Fitting a nanobody to an Hpt domain

A phenylalanine marks this binding site, at the end of a helical stretch rich in glycine and alanine. It belongs to an Hpt domain-containing protein from a Chloroflexota bacterium, and the binder is a nanobody. Every structure here is generated by a model, and every effect on binding is computed from those structures rather than measured.

Target sequence: MENSNDDTRGEIIVRLDPLIQDIVIDFLQHRRENASAISDAIETSDFETVGDIGHDIEGTAGAFGFSEMGLIGRSLQQAAHESSLVDIRTLAEELTSYLDRLRIVYE

Starting nanobody: QVQLQESGGGLVQAGGSLRLSCAASGSTSGSSLTTWYRQAPGKQREWVATMLGDRILKYASSVEGRFTLSRDNAKNTVYLQMNSLKPEDTAVYYCNLFYGGVSYWGQGTQVTVSS

Predicted starting complex, target first:
């Protein structure tokens, strides 16, 4: 993908309490399910679902220190409000990229 | 800066109930993780239950069905309702708020369950 933004922008390191590791794993799995749900929603122009996902991500990602994920959530809400399938597709790719770059250090 | 105050601990007989409160002063810019931990004498700290904002995420299996989390947003307070208490539930209970890589701890409240 010669024209894509640099998907290898380096690892994103977040440090979390090992006692909540299962909660973090579940949270991140749901965010991957969100990326899939957004892809499905694009096919049916379901902007309500995209907006709801974005709202949930924006409201919750900061608790874990996933601030850039929270910004993606805000942008998803805006793209859904504007009915921009192109922007939504780009943001879904950014969400997947963030998840792939995220590395949790339990300490 | 967030400060937490636990309350509601005490002495209760087995089978009884207590409600713990974790009142927060200060705020975060989004939902935070609120977790109850407990520590019995001579044991390591044990995770009890966690909520994200007002959404309950998970209970430890040892307390599931007996303990219930809830939140009063107007009072910025999280509650742990503890029913069907057992002597094994005896511990100091700690409230933790985690947001953006930072933990805030309360001082703890003692729960003692007599048989």
């Amino acid at each position: 993908m010669e024209n894509s933004n640099d998907d290898t922008r380096g690892e994103i390191i977040v440090r979390l309490d090992p006692l909540i590791q299962d909660i973090v794993i579940d949270f991140l799995q749901h965010r991957r399910e969100n990326a899939s749900a957004i892809s499905d929603a694009i096919e049916t122009s379901d902007f309500e679902t995209v907006g709801d996902i974005g709202h949930d991500i924006e409201g919750t990602a900061g608790a874990f220190g996933f601030s850039e994920m929270g910004l993606i959530g805000r942008s998803l809400q805006q793209a859904a409000h504007e009915s921009s399938l192109v922007d939504i597709r780009t943001l879904a790719e950014e969400l997947t990229s963030y998840l792939d770059r995220l590395r949790i250090v339990y300490e | 800066q967030v400060q937490l105050q636990e309350s509601g601990g005490g002495l209760v007989q087995a089978g009884g109930s207590l409600r713990l409160s974790c009142a927060a002063s200060g705020s975060t810019s989004g939902s935070s993780l609120t977790t109850w931990y407990r520590q019995a004498p001579g044991k390591q700290r044990e995770w009890v239950a966690t909520m994200l904002g007002d959404r309950i995420l998970k209970y430890a299996s040892s307390v599931e069905g007996r303990f219930t989390l809830s939140r009063d947003n107007a009072k910025n307070t999280v509650y742990l309702q503890m029913n069907s208490l057992k002597p094994e539930d005896t511990a100091v209970y700690y409230c933790n708020l985690f947001y953006g890589g930072v933990s805030y701890w309360g001082q703890g409240t003692q729960v003692t369950v007599s048989s």

Numbering runs sequentially along each chain, without an antibody scheme. Initially, the nanobody's L33, L52 and F98 rest on hydrophobic target residues, while its S31 and G100 hydrogen bond to the target's backbone. Its R45 and R55 form salt bridges with target D17 and D56. Each variant is built from, and compared with, the best design so far, called the parent sequence.

Problem: What does L33I/T35R do, changing CDR1 and the nearby framework?

Solution: Predicted affinity falls sharply. In the parent sequence, L33 rests on target F64 and T35 grazes target I20. The variant has no reliable pose, so contacts cannot show which substitution is responsible.

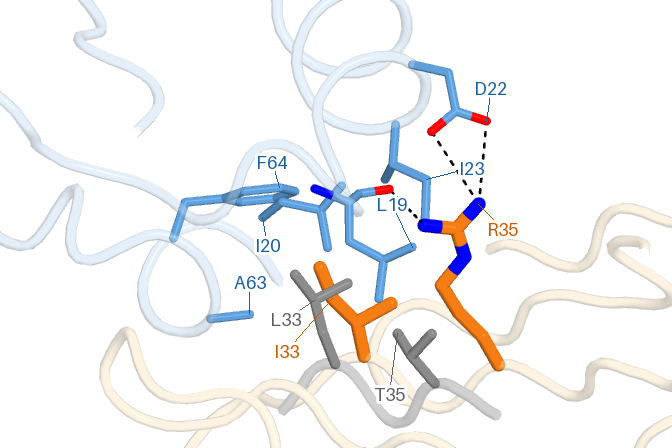
L33I/T35R near target I20, I23 and F64, with old side chains gray, new ones orange and target residues blue. The close-ups each come from a single predicted structure, whose polar contacts are dashed; the text goes by what most predictions agree on, which may be fewer bonds.

Problem: How does S31I/G101S, in CDR1 and CDR3, fare?

Solution: It comes out behind in the prediction. Binder position 31 trades its backbone hydrogen bond with target G59 for packing, and position 101 loses a faint contact with target G65. A new salt bridge from binder K58 to target D26 apparently does not compensate.

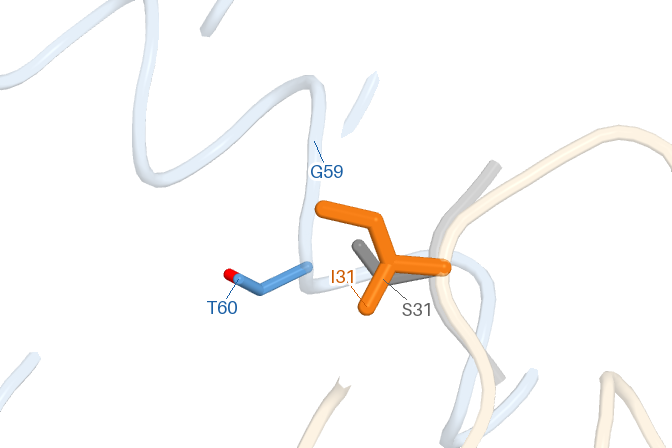
S31I beside target G59 and T60.

Problem: What about R55T/G100I, in CDR2 and CDR3?

Solution: The pair is predicted to impair binding severely. T55 loses the salt bridge to target D56, and I100 loses the backbone hydrogen bond to target G62. Binder S31 and Y99 also give up contacts, suggesting a wider disturbance along the helix.

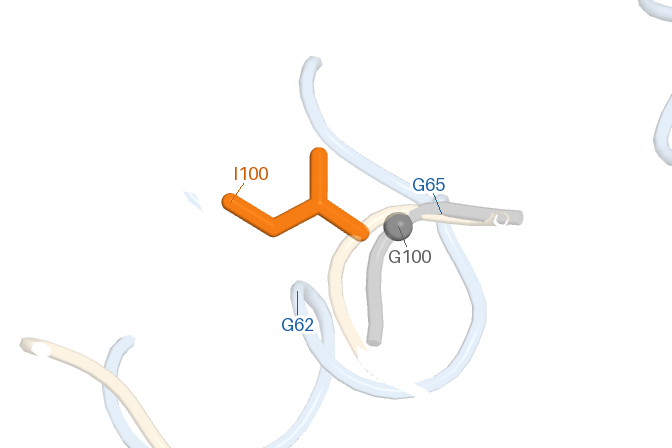
G100I beside target G62 and G65.

Problem: What follows from S32V/F98L/Y99S, in CDR1 and CDR3?

Solution: Predicted affinity rises, and this becomes the parent sequence. L98 keeps phenylalanine's contact with target L16 and adds A63 and F64. V32, like the serine before it, only brushes target A63, while S99 gives up the tyrosine's packing on target G62 and A63. Elsewhere, binder L52 reaches target F64, and binder L57 and K58 reach target I23. Leucine may fit this hydrophobic patch better, though the substitutions share the credit.

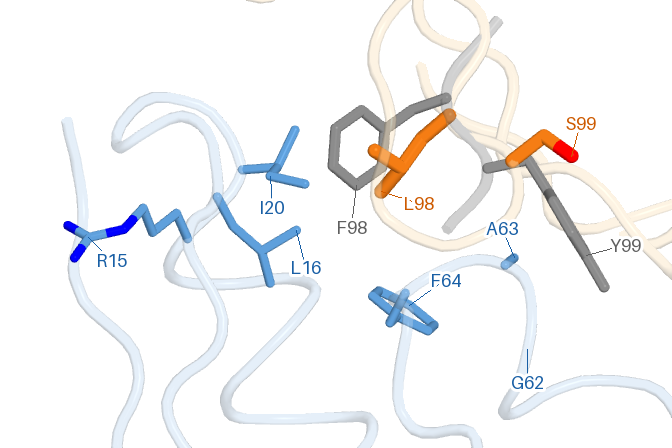
F98L/Y99S with target L16, G62, A63 and F64.

Problem: What happens with L98G alone?

Solution: It is expected to hurt. Glycine gives up the packing on target L16, A63 and F64, leaving a light touch on A63, and binder G101 loses its backbone hydrogen bond to that alanine. The leucine probably both fills space and steadies CDR3.

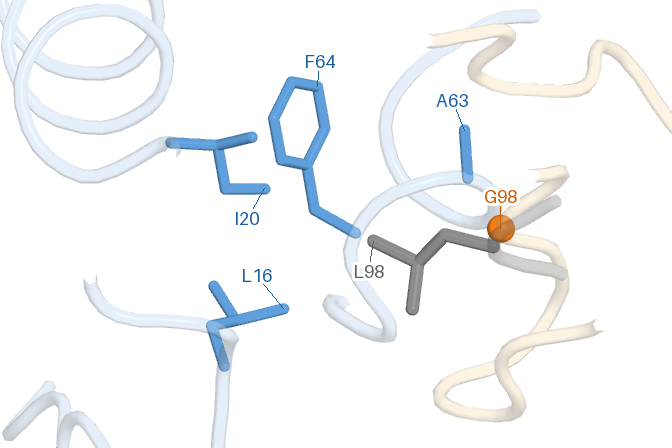
L98G amid target L16, I20, A63 and F64.

Problem: Where does L33I/S99P, in CDR1 and CDR3, land?

Solution: Far behind in the prediction. L33 lies against target F64 and S99 skims target G62 and A63, but the variant cannot be placed with confidence. Both variants containing L33I behave this way, which casts suspicion on isoleucine's branching near the backbone, although proline could also distort CDR3.

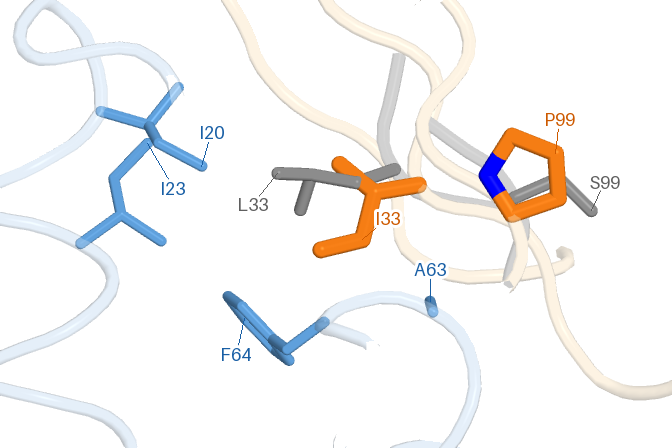
L33I/S99P near target I20, I23, A63 and F64.

Problem: How does S31I/L33M/S99K compare, in the same loops?

Solution: Predicted affinity is about level, and the parent sequence stays. I31 replaces a hydrogen bond to target G59 with packing on G59, T60 and A63. M33 keeps target F64 and adds I23, while K99 stays peripheral. Gains elsewhere, including the binder K58 salt bridge to target D26, may be offset by lost packing from binder Y37, T50 and L57.

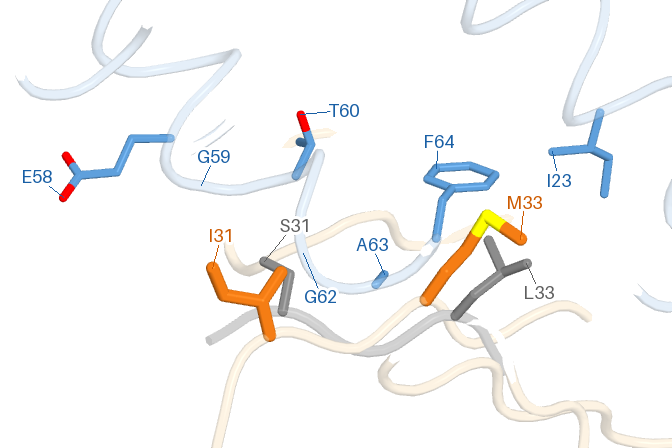
S31I/L33M with target I23, G59, T60, A63 and F64.

Problem: What does K58F/S99F/G101Y do to CDR2 and CDR3?

Solution: It is expected to hurt badly. In the parent sequence, K58 leans on target I23, S99 makes little contact, and G101 bonds to the backbone of target A63. No dependable pose emerges with the aromatic rings, so crowding is only a guess.

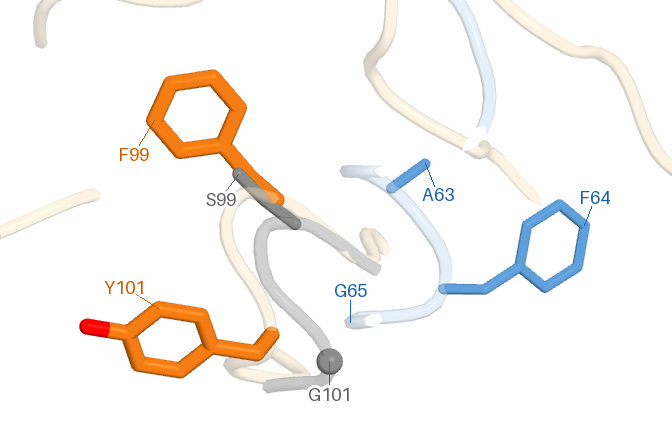
S99F/G101Y laid onto the earlier design's pose, beside target A63, F64 and G65.

Problem: And S103N, toward the end of CDR3?

Solution: It is predicted to improve binding and is carried forward. Neither serine nor asparagine holds a consistent target contact. Binder L33 gains target I23 while binder L52 loses target F64, which does not clearly explain the result.

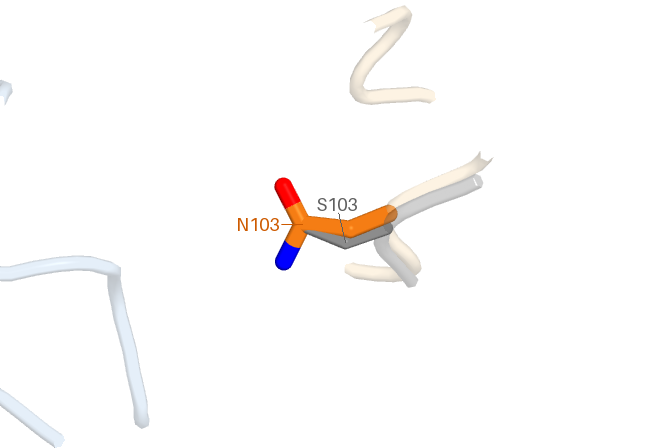
S103N, with no target residue close enough to draw.

Problem: How does G100L/G101A, in CDR3, turn out?

Solution: Predicted affinity drops steeply. Position 100 keeps its backbone hydrogen bond to target G62 and adds packing there, but loses its bond to A63. Position 101 keeps its own bond to target A63. These changes seem modest for such a drop, so the loop may need a shape that glycine adopts more easily.

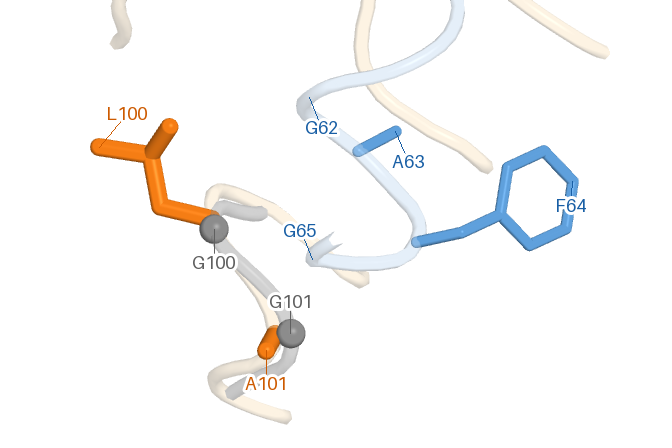
G100L/G101A along target G62, A63, F64 and G65.

Problem: What is the effect of L52H in CDR2?

Solution: It comes out well behind in the prediction. Leucine spans target F27 and T60, whereas histidine keeps only T60. Other losses include the salt bridge from binder R45 to target D17. A polar ring seems poorly suited to the hydrophobic surface of target F27.

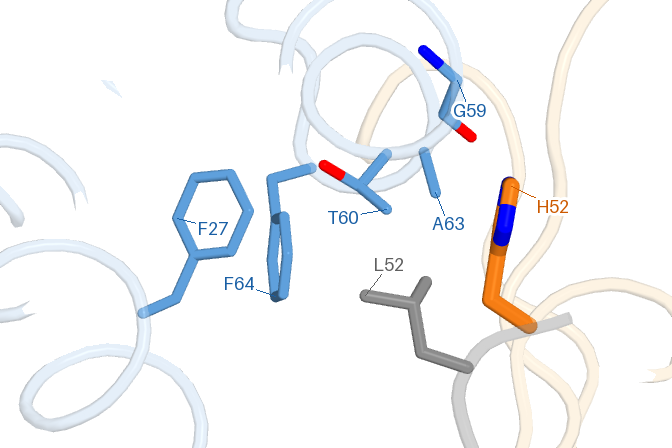
L52H near target F27, T60 and F64.

Problem: What comes of S31Y/R55L/G101L, which alters every CDR?

Solution: A large fall in predicted affinity. Y31 keeps the backbone bond to target G59 but loses serine's side-chain bond. L55 trades the salt bridge with target D56 for packing, and L101 rests on target G65 instead of bonding to A63. New packing apparently cannot replace these polar contacts, though no substitution is isolated.

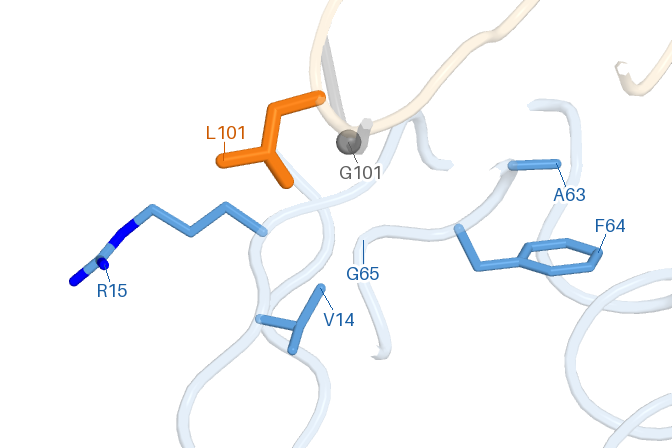
G101L near target V14, R15, A63, F64 and G65.

Problem: How does T50S/G53N, within CDR2, perform?

Solution: It comes out ahead in the prediction and becomes the parent sequence. S50 preserves the contact with target I23, and N53 hydrogen bonds to the backbone of target G59, where the binder's glycine has no stable contact. Binder S31 shifts its hydrogen bonding from target G59 to T60 and A63, and binder L52 regains target F64. Small target residues leave their backbone accessible, which plausibly suits asparagine, but either substitution could contribute.

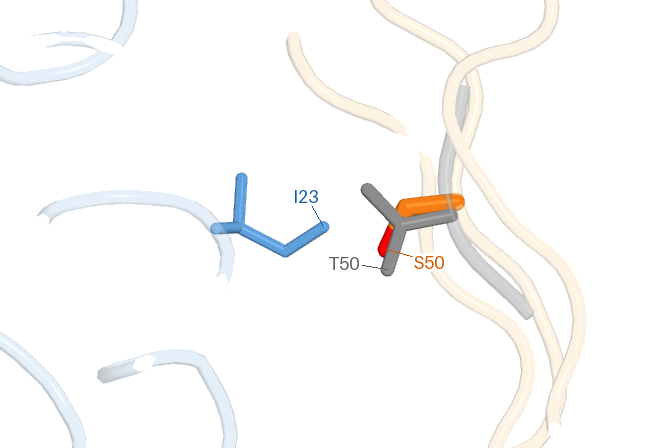
T50S beside target I23.

Problem: What does S31H/S50R do in CDR1 and CDR2?

Solution: It is predicted to impair binding greatly. S31 bonds to the backbone of target T60 and A63, and S50 sits against target I23. Larger side chains may not fit, but the variant offers no trustworthy pose to check.

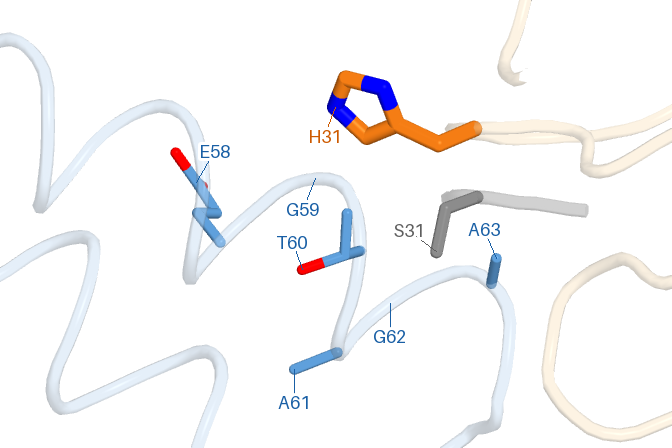
S31H along target residues E58 to A63.

Problem: How does K58Q, in CDR2, compare?

Solution: Predicted affinity falls a long way. Lysine lays its carbon chain on target I23 and pairs its charge with target D26. Neutral glutamine loses the salt bridge and hardly reaches I23, suggesting that charge and length both matter.

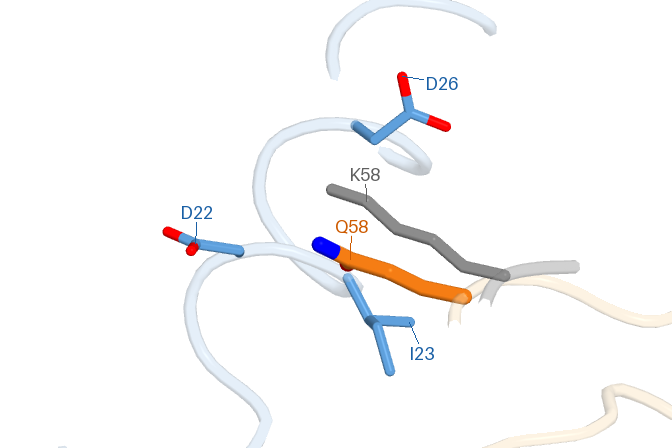
K58Q near target D22, I23 and D26.

Problem: What about L98V in CDR3?

Solution: It is expected to hurt considerably. Leucine contacts target L16, A63 and F64, while valine merely grazes A63. Valine is also hydrophobic, but it appears too short to span the patch.

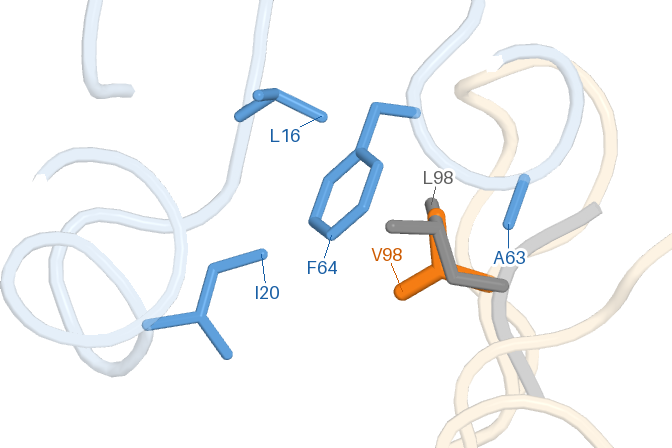
L98V amid target L16, I20, A63 and F64.

The best design overall carries S32V/T50S/G53N/F98L/Y99S/S103N. It comes out far ahead of the start in the prediction, with a confidently modelled interface.

Final nanobody: QVQLQESGGGLVQAGGSLRLSCAASGSTSGSVLTTWYRQAPGKQREWVASMLNDRILKYASSVEGRFTLSRDNAKNTVYLQMNSLKPEDTAVYYCNLLSGGVNYWGQGTQVTVSS

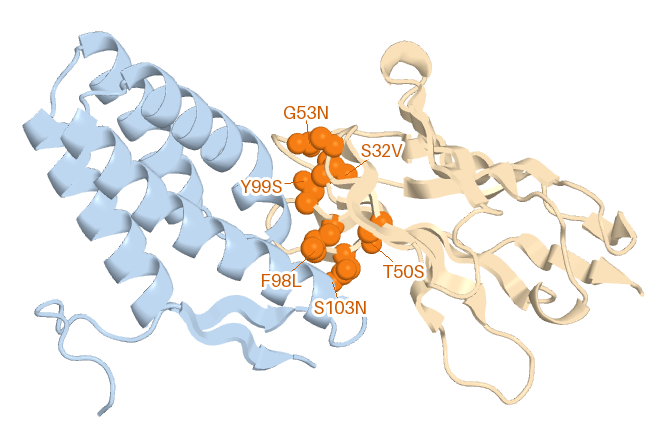
The final complex, with the target pale blue, the binder pale orange and side chains that differ from the start as orange spheres.

The predictions favor a binder that covers the target's hydrophobic surface with well-sized aliphatic side chains: L98 on target L16, A63 and F64, L52 on target F27, T60 and F64, and L33 on target I23 and F64. Binder Y37 and R45 add packing on target L19, as W47, S50 and L57 do on target I23. Positive charges suit the acidic residues, with binder K58 facing target D26 and binder R55 facing target D56. Along target G59 to A63, the favored contacts are hydrogen bonds to the backbone from binder S31, N53, G100 and G101.

The clearest things to avoid, according to single substitutions in the binder, are shortening L98, putting histidine at 52 and replacing K58 with glutamine. With less certainty, the combined variants argue against isoleucine at 33, rings at 31, arginine at 50, removing the charge at 55 and replacing the glycines at 100 and 101.